# Tuning a minibinder against a transcriptional regulator

The target, a transcriptional regulator: MCCLLDALSETQGEWRHGYDLMKATGLLSGTLYPLLMRMTEQGLVEAEWREPAQPGRPARHAYRLTSAGTALARDLAGSAPGQPFKGALA

The starting minibinder, 92 residues long: PSEKEMEILARLFEEFSRAAHELIKENASSYEEALAGAEEVYERLAEKVEGDPLAGKLFKENRRWFLSMLADIVDEAEERIKEAAEEAEEEQ

Predicted structure:
């Protein structure tokens, strides 16, 4: 939860694909995807289906934090004194 | 989805992520092969859950989530394939 939340908060307002999140967190897709789905169900993440920019590429979700997800990320970042909310160091 | 339904989905994600990494990451030598591998994994998932009404329902309702996972794994394989090609060029 925390490392995924930090990764999403780094680019607050920007949409990220799961590939980018796997690289940022070091999580395998089998661990990442249940977390994303739970966070979406809890209203912390929004997922939007995206058509590919190039033909022949698969369509997929992009993800970003909701307002509630952003507030949670800020709350947890406040528990790590001296760390900016930007989430480079969770 | 209920907590029980989320547990079923989490298991499906884990099982098929593992299969996709083995089939694609270890065997694909081109982007086209990685895509074909992803399609095969998707078909195996669809077939596996066909005889289980609850798992089948959850798979169908959440098909875009599974497709998204597979697309990300294909991108991971594409990066590996590019890195291998760069290493081959450097050896010349």
């Amino acid at each position: 939860m925390c490392c995924l939340l930090d990764a999403l908060s780094e680019t607050q307002g920007e949409w990220r694909h799961g590939y980018d999140l796997m690289k940022a967190t070091g999580l395998l897709s089998g661990t990442l995807y249940p977390l994303l789905m739970r966070m979406t169900e809890q209203g912390l993440v929004e997922a939007e289906w995206r058509e590919p920019a190039q033909p022949g590429r698969p369509a997929r979700h992009a993800y970003r934090l909701t307002s509630a997800g952003t507030a949670l990320a800020r709350d947890l970042a406040g528990s790590a004194p001296g760390q900016p909310f930007k989430g480079a160091l969770a | 989805p209920s907590e029980k339904e989320m547990e079923i989905l989490a298991r499906l994600f884990e099982e098929f992520s593992r299969a996709a990494h083995e089939l694609i990451k270890e065997n694909a030598s081109s982007y086209e092969e990685a895509l074909a591998g992803a399609e095969e994994v998707y078909e195996r998932l669809a077939e596996k859950v066909e005889g289980d009404p609850l798992a089948g329902k959850l798979f169908k309702e959440n098909r875009r989530w599974f497709l998204s996972m597979l697309a990300d794994i294909v991108d991971e394989a594409e990066e590996r394939i590019k890195e291998a090609a760069e290493e081959a060029e450097e050896e010349q």

The site on the target includes a helical stretch from Ser29 to Glu41, nearby Gly18 and Tyr19, the strand residues Trp49, Arg60, His61 and Tyr63, and a loop carrying Arg57. All structures and outcomes here are computed predictions, and none is measured in the laboratory.

Each step applies several swaps to the template, meaning the best design so far. Residues belong to the binder unless marked as the target's.

## Step 1

Q: What does E3D/S68H/M69L/E79V do to the starting design?

A: It ranks far worse. The shorter Asp3 loses the salt bridge to target Arg38, and Val79 cannot hydrogen-bond to target Tyr19. Ser68 fits among target Tyr33, Arg60 and His61, whereas His68 reaches only the last of these, which suggests that a ring is too bulky here.

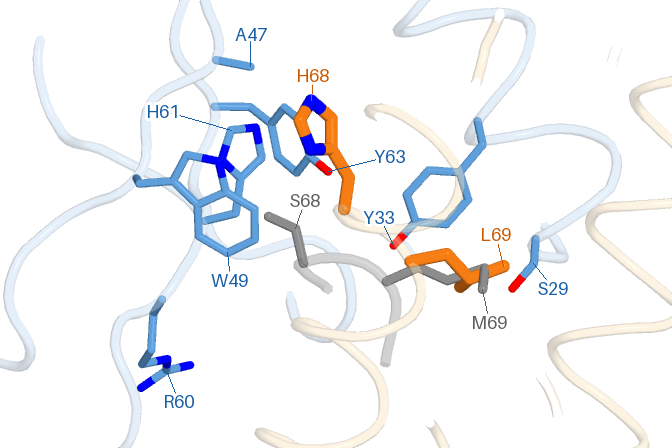
S68H/M69L near target Ser29, Tyr33 and His61, with old side chains gray, new ones orange and target residues blue. Throughout, dashed lines are the polar contacts of just the one model drawn; only those that persist from model to model count as bonds in the text.

## Step 2

Q: How does E3W/N62L/D75F/E78Q fare?

A: The calculation disfavors it. Removing the acids costs the salt bridges to target Arg38, Arg60 and Arg57. Phe75 lies against the latter two and Gln78 hydrogen-bonds to target Arg57, but these neutral contacts may be poor substitutes for paired charges.

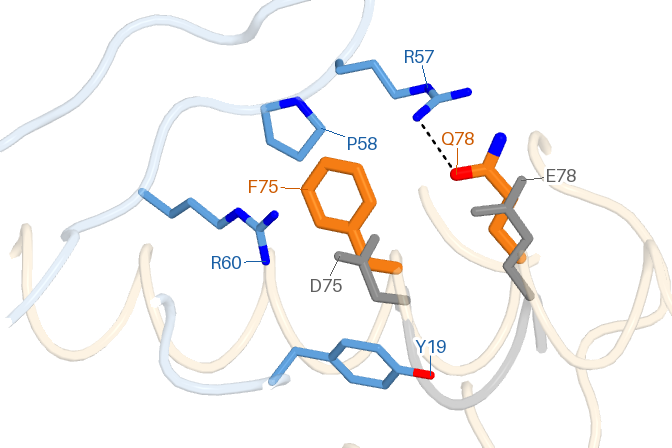
D75F/E78Q beside target Tyr19, Arg57 and Arg60.

## Step 3

Q: What is expected of M6Q/Y31D/R64M?

A: It is expected to hurt. In helix 1, polar Gln6 gives up the methionine's packing against target Met37 and Arg38. In helix 2, Asp31 loses the tyrosine's hold on the target loop at Gly56 and Arg57. Met64 still meets target Trp49, so the other swaps are the likelier causes.

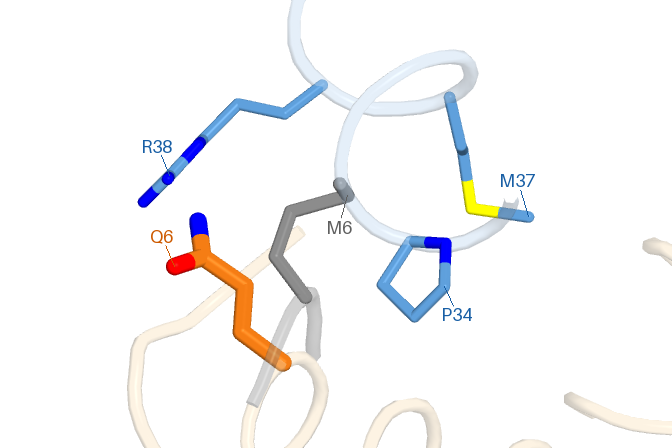
M6Q beside target Pro34, Met37 and Arg38.

## Step 4

Q: Where does A10L/S17E/E76D rank?

A: About level, so the starting design remains the template. Leu10 and Asp76 keep their respective partners, target Pro34 and Tyr19. Glu17 retains the hydrogen bond to target Gly30 but not to target Ser29. A new salt bridge from Glu79 to target Lys23 may offset contacts lost along helix 1.

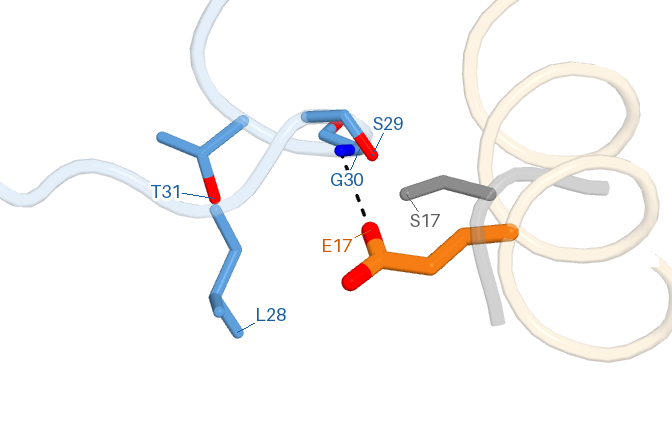
S17E next to target Ser29 and Gly30.

## Step 5

Q: What follows from E14K/R64K/M69L?

A: It ranks better and becomes the template. Lys14 only grazes target Gly30, as the glutamate does. Lys64 stays on target Trp49, and Leu69 on target Ser29 and Tyr33, while Ser68 and Ile73 lose some packing. The contacts do not explain the gain, though the charge reversal at position 14 may contribute.

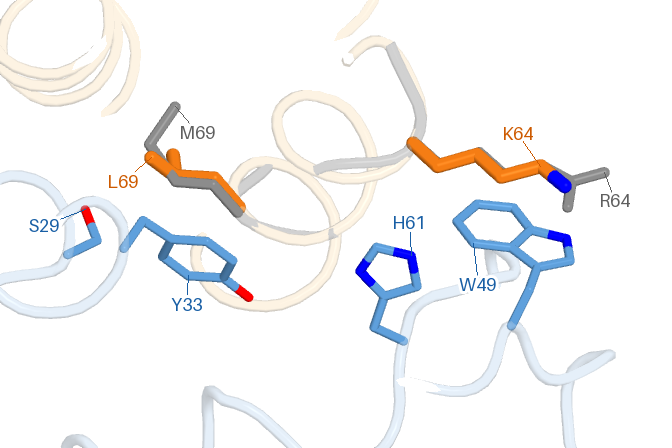
R64K/M69L with target Ser29, Tyr33 and Trp49.

## Step 6

Q: How does P1M/A46G/E61L/L69M compare with the new template?

A: It is favored by the calculation and takes over as template, carrying Lys14 and Lys64 forward. Met1 replaces proline against target Glu41, and the restored Met69 meets target Ser29 and Tyr33. Positions 46 and 61 make no lasting target contact before or after. Elsewhere, Lys14, Ser68 and Asp72 gain packing, perhaps because the binder seats more closely, but no single swap can be credited.

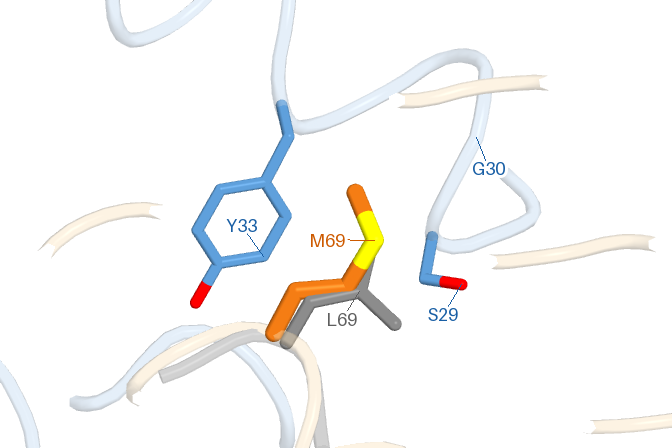
L69M near target Ser29, Gly30 and Tyr33.

## Step 7

Q: What is predicted for A10S/W65H/S68E/E79Y?

A: It is predicted to destabilize the complex greatly. Trp65, in helix 3, fills a pocket lined by target Tyr33, Leu36, Met37, Thr40, Ala47, His61 and Tyr63. The smaller histidine reaches only target Met37 and His61. Glu68 adds hydrogen bonds, but apparently these cannot repay the lost hydrophobic packing. Tyr79 also drops the bond to target Tyr19.

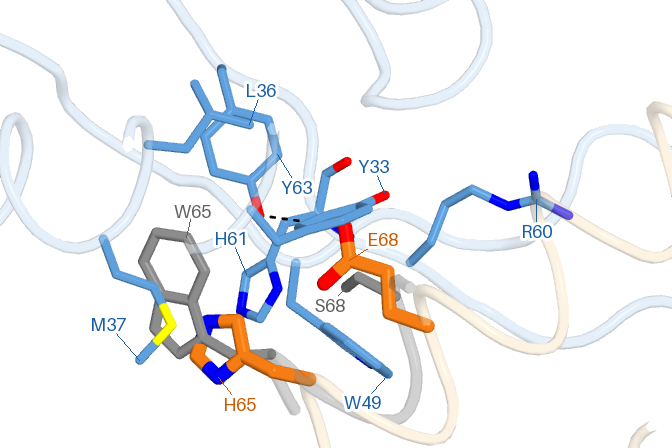
W65H/S68E among target Tyr33, Met37, His61 and Tyr63.

## Step 8

Q: How does the calculation judge K14R/S17A/L61E/K64R?

A: It shows no clear preference, and the template stays. The arginines keep the lysines' charge and their contacts with target Gly30 and Trp49, and position 61 remains off the interface. Ala17 gives up hydrogen bonds to target Ser29 and Gly30, suggesting that these are dispensable here.

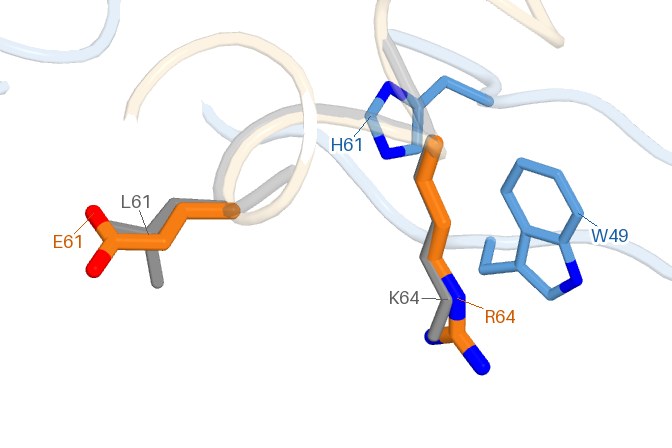
L61E/K64R with target Trp49 and His61.

## Step 9

Q: What effect does L9I/K14E/K64V/M69L have?

A: The design ranks far worse. Ile9, Val64 and Leu69 keep their predecessors' partners, while Glu14 loosens the contact with target Gly30, so the contacts explain little. The negative charge at position 14 may matter, as may the beta-branched isoleucine and valine, which suit helices less well than the residues they replace.

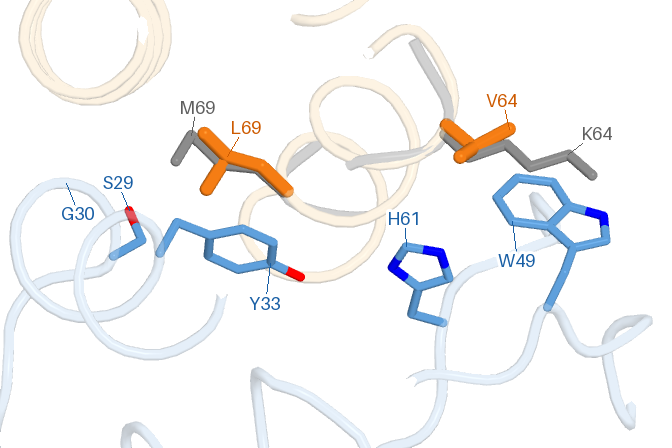
K64V/M69L beside target Ser29, Tyr33 and Trp49.

## Step 10

Q: What comes of F13Y/N62T/L67R?

A: It is strongly disfavored by the calculation. Arg67 largely loses the leucine's packing against target Trp49. Thr62 still meets target Met37, and Tyr13 keeps the phenylalanine's place against target Tyr33, Pro34 and Met37. Burying its hydroxyl in that mostly nonpolar patch could be costly.

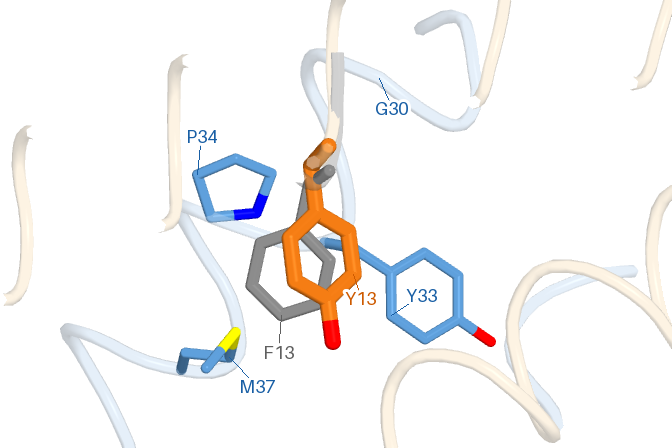
F13Y against target Tyr33, Pro34 and Met37.

## Step 11

Q: How does A10E/W65H/D72G/I73E rank?

A: Far worse than the template. His65 again fills only part of the tryptophan's pocket. Gly72 loses the aspartate's hydrogen bonds to target Tyr33 and the target Tyr19 backbone, along with its salt bridge to target Arg60. New links from Glu10 to target Arg38 and from Glu73 to target Ser29 seem too little to compensate.

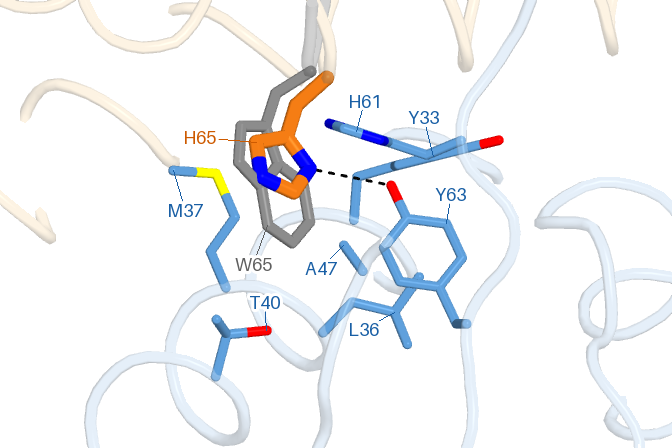
W65H among target Tyr33, Leu36, Met37, His61 and Tyr63.

## Step 12

Q: What happens with S68L/A71L/D72N/I73L?

A: These swaps are expected to hurt badly. Leu68 loses the serine's hydrogen bonds, and Leu71 leaves the alanine's spot against target Pro58 and Arg60. Neutral Asn72 still bonds to the target Tyr19 backbone but cannot form a salt bridge. Although Leu73 meets target Ser29, this face of helix 3 probably lies too close to the target for extra bulk at 68 and 71.

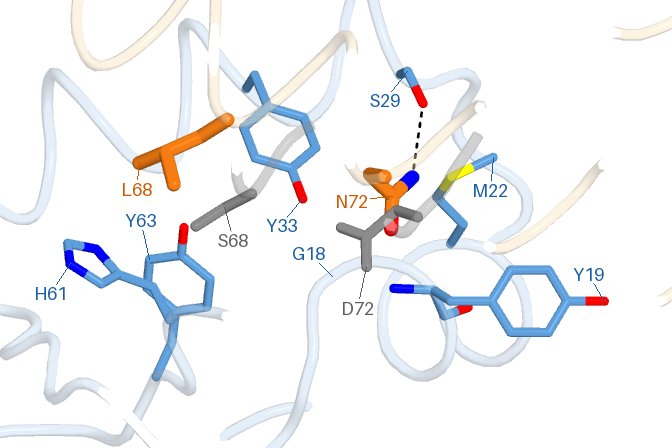
S68L/D72N near target Tyr19, Ser29, Tyr33 and His61.

## Step 13

Q: What does the calculation make of S68G/M69R/D75N?

A: It predicts a much less stable complex. Gly68 loses the serine's hydrogen bonds and may weaken the helix, so smallness alone seems insufficient. Arg69 brings a charge to the methionine's place by target Ser29 and Tyr33, and Asn75 forfeits the salt bridges to target Arg57 and Arg60.

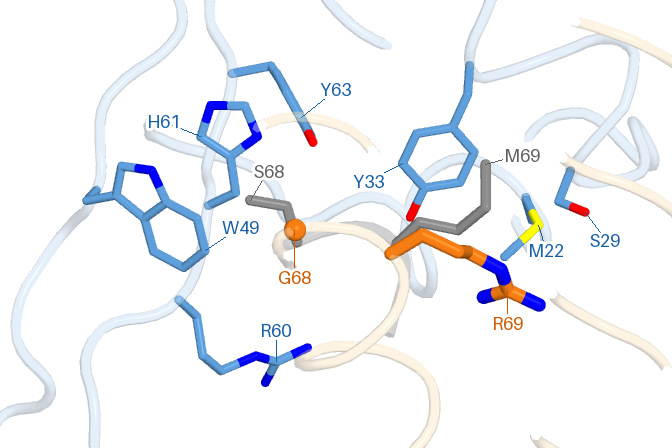
S68G/M69R near target Ser29, Tyr33 and His61.

## Step 14

Q: Where does F13Y/S17A/N62D/A71S stand?

A: It ranks far below the template. Ser71 adds a hydrogen bond to the target Ala59 backbone, but Asp62 scarcely reaches target Met37, and Trp65 loses contact with target Tyr33. Since Ala17 is tolerated in step 8, suspicion falls on the other swaps, including Tyr13, which keeps its contacts but also features in the drop at step 10.

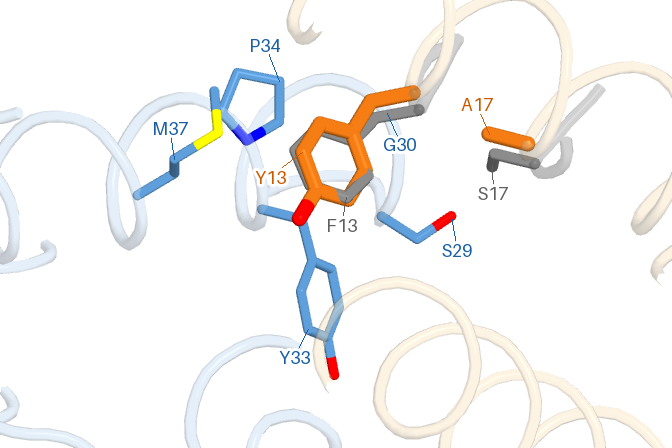
F13Y/S17A beside target Ser29, Gly30, Tyr33 and Pro34.

## Step 15

Q: What is the forecast for E3Q/M69F/D75N/E76Q?

A: It is expected to hurt a great deal. Phe69 and Gln76 keep the existing partners, but Gln3 and Asn75 lose the salt bridges to target Arg38, Arg57 and Arg60. Amides resemble their parent acids in shape, so lost charge is a plausible cause, though the rigid ring at 69 may contribute.

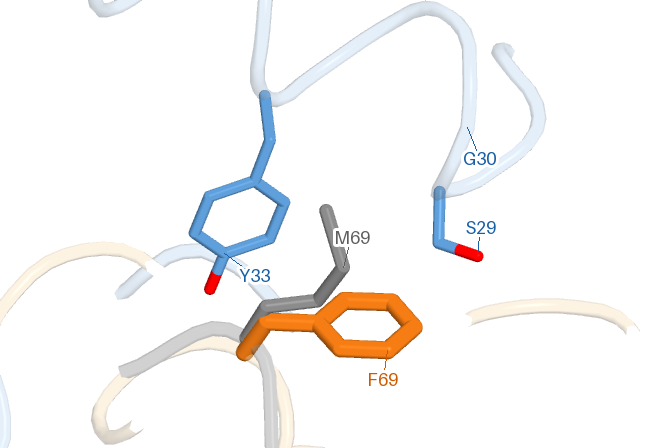
M69F next to target Ser29, Gly30 and Tyr33.

## Step 16

Q: How does E3Y/W65I/M69H/D72F turn out?

A: The calculation heavily disfavors it. Ile65 is hydrophobic but covers only part of the tryptophan's pocket. Phe72 trades the aspartate's polar network for packing alone, and Tyr3 loses target Arg38. His69 gains a hydrogen bond to target Tyr33, apparently a small return for those losses.

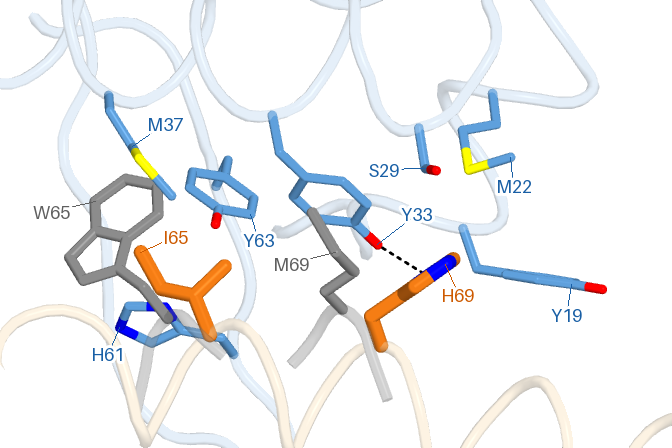
W65I/M69H among target Met22, Tyr33, Met37 and His61.

## Step 17

Q: What results from N62D/K64T/D72E/E79L?

A: A large destabilization is predicted. Glu72 keeps the salt bridge to target Arg60 but loses the hydrogen bonds to target Tyr19 and Tyr33, bonding to the target Gly18 backbone instead. Length may therefore matter here as well as charge. Thr64 gains a hydrogen bond to target His61, while Leu79 loses the one to target Tyr19.

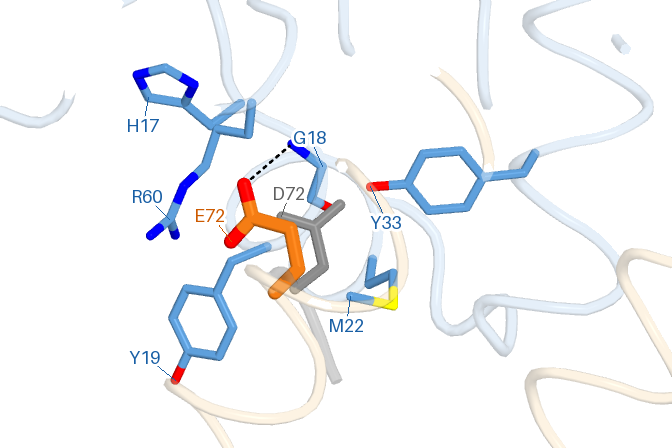
D72E with target Gly18, Tyr19, Tyr33 and Arg60.

## Step 18

Q: How does M1P/K14E/G46A/K64R compare with the template?

A: It ranks worse. Each swap restores a starting residue. Pro1 and Arg64 still meet target Glu41 and Trp49, and Ala46 stays off the interface, but Glu14 only brushes target Gly30, and Asp72 loses packing against target Tyr33. As in step 9, an acid at 14 may be unhelpful, though it is never tested alone.

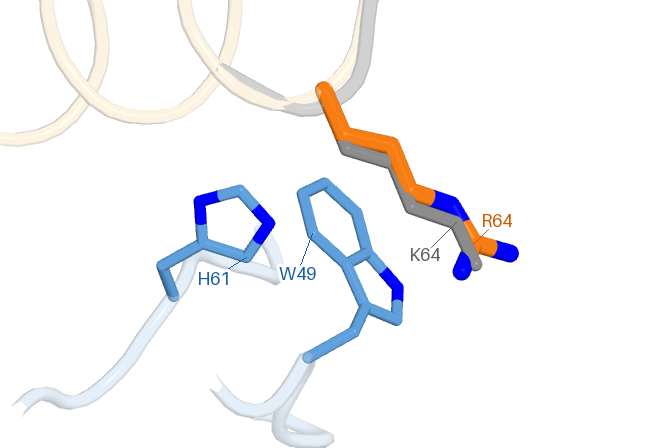
K64R beside target Trp49 and His61.

## Step 19

Q: What does K14Q/G37H/K64R do?

A: It ranks about the same, and the template is kept. Gln14 and Arg64 preserve the contacts with target Gly30 and Trp49, and His37, like the glycine, has no lasting target partner. Position 14 thus appears not to need a positive charge.

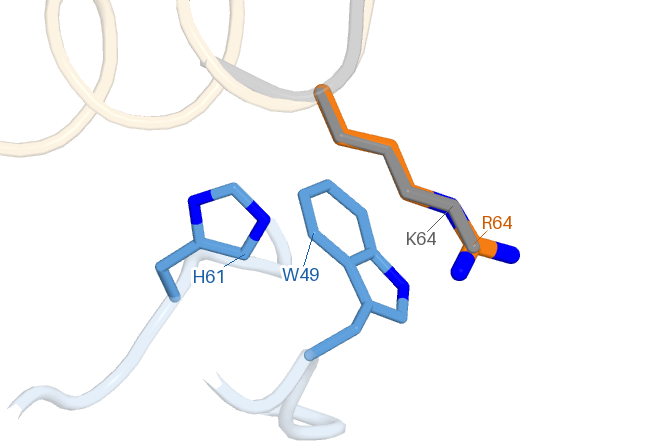
K64R shown with target Trp49 and His61.

## The final design and what the target wants

The best design is the template from step 6. It ranks far better than the start and differs from it by P1M/E14K/A46G/E61L/R64K.

Its sequence: MSEKEMEILARLFKEFSRAAHELIKENASSYEEALAGAEEVYERLGEKVEGDPLAGKLFKLNRKWFLSMLADIVDEAEERIKEAAEEAEEEQ

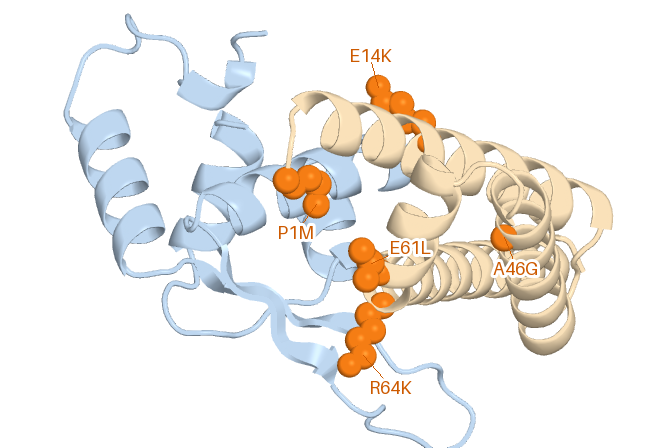
The whole final complex, with the target pale blue, the binder pale orange and side chains that differ from the start as orange spheres.

Because swaps come in groups, preferences at single positions are inferences. The predictions favor an interface carried by helix 3, with a large aromatic Trp65 in the pocket between the target's helix and strands, small Ser68 and Ala71 where the chains come close, and a short acid, Asp72, linking target Tyr19, Tyr33 and Arg60. Nonpolar Met6, Phe13, Leu67 and Met69 extend the packing, while acids at 3, 75 and 78 pair with the target's arginines.

Positions 14, 17 and 64 allow more variety: lysine, arginine or glutamine at 14, serine, alanine or glutamate at 17, and lysine or arginine at 64. The predictions disfavor designs that shrink Trp65, replace Ser68 or Asp72, neutralize the acids facing the target's arginines, add a hydroxyl to Phe13 or return glutamate to position 14.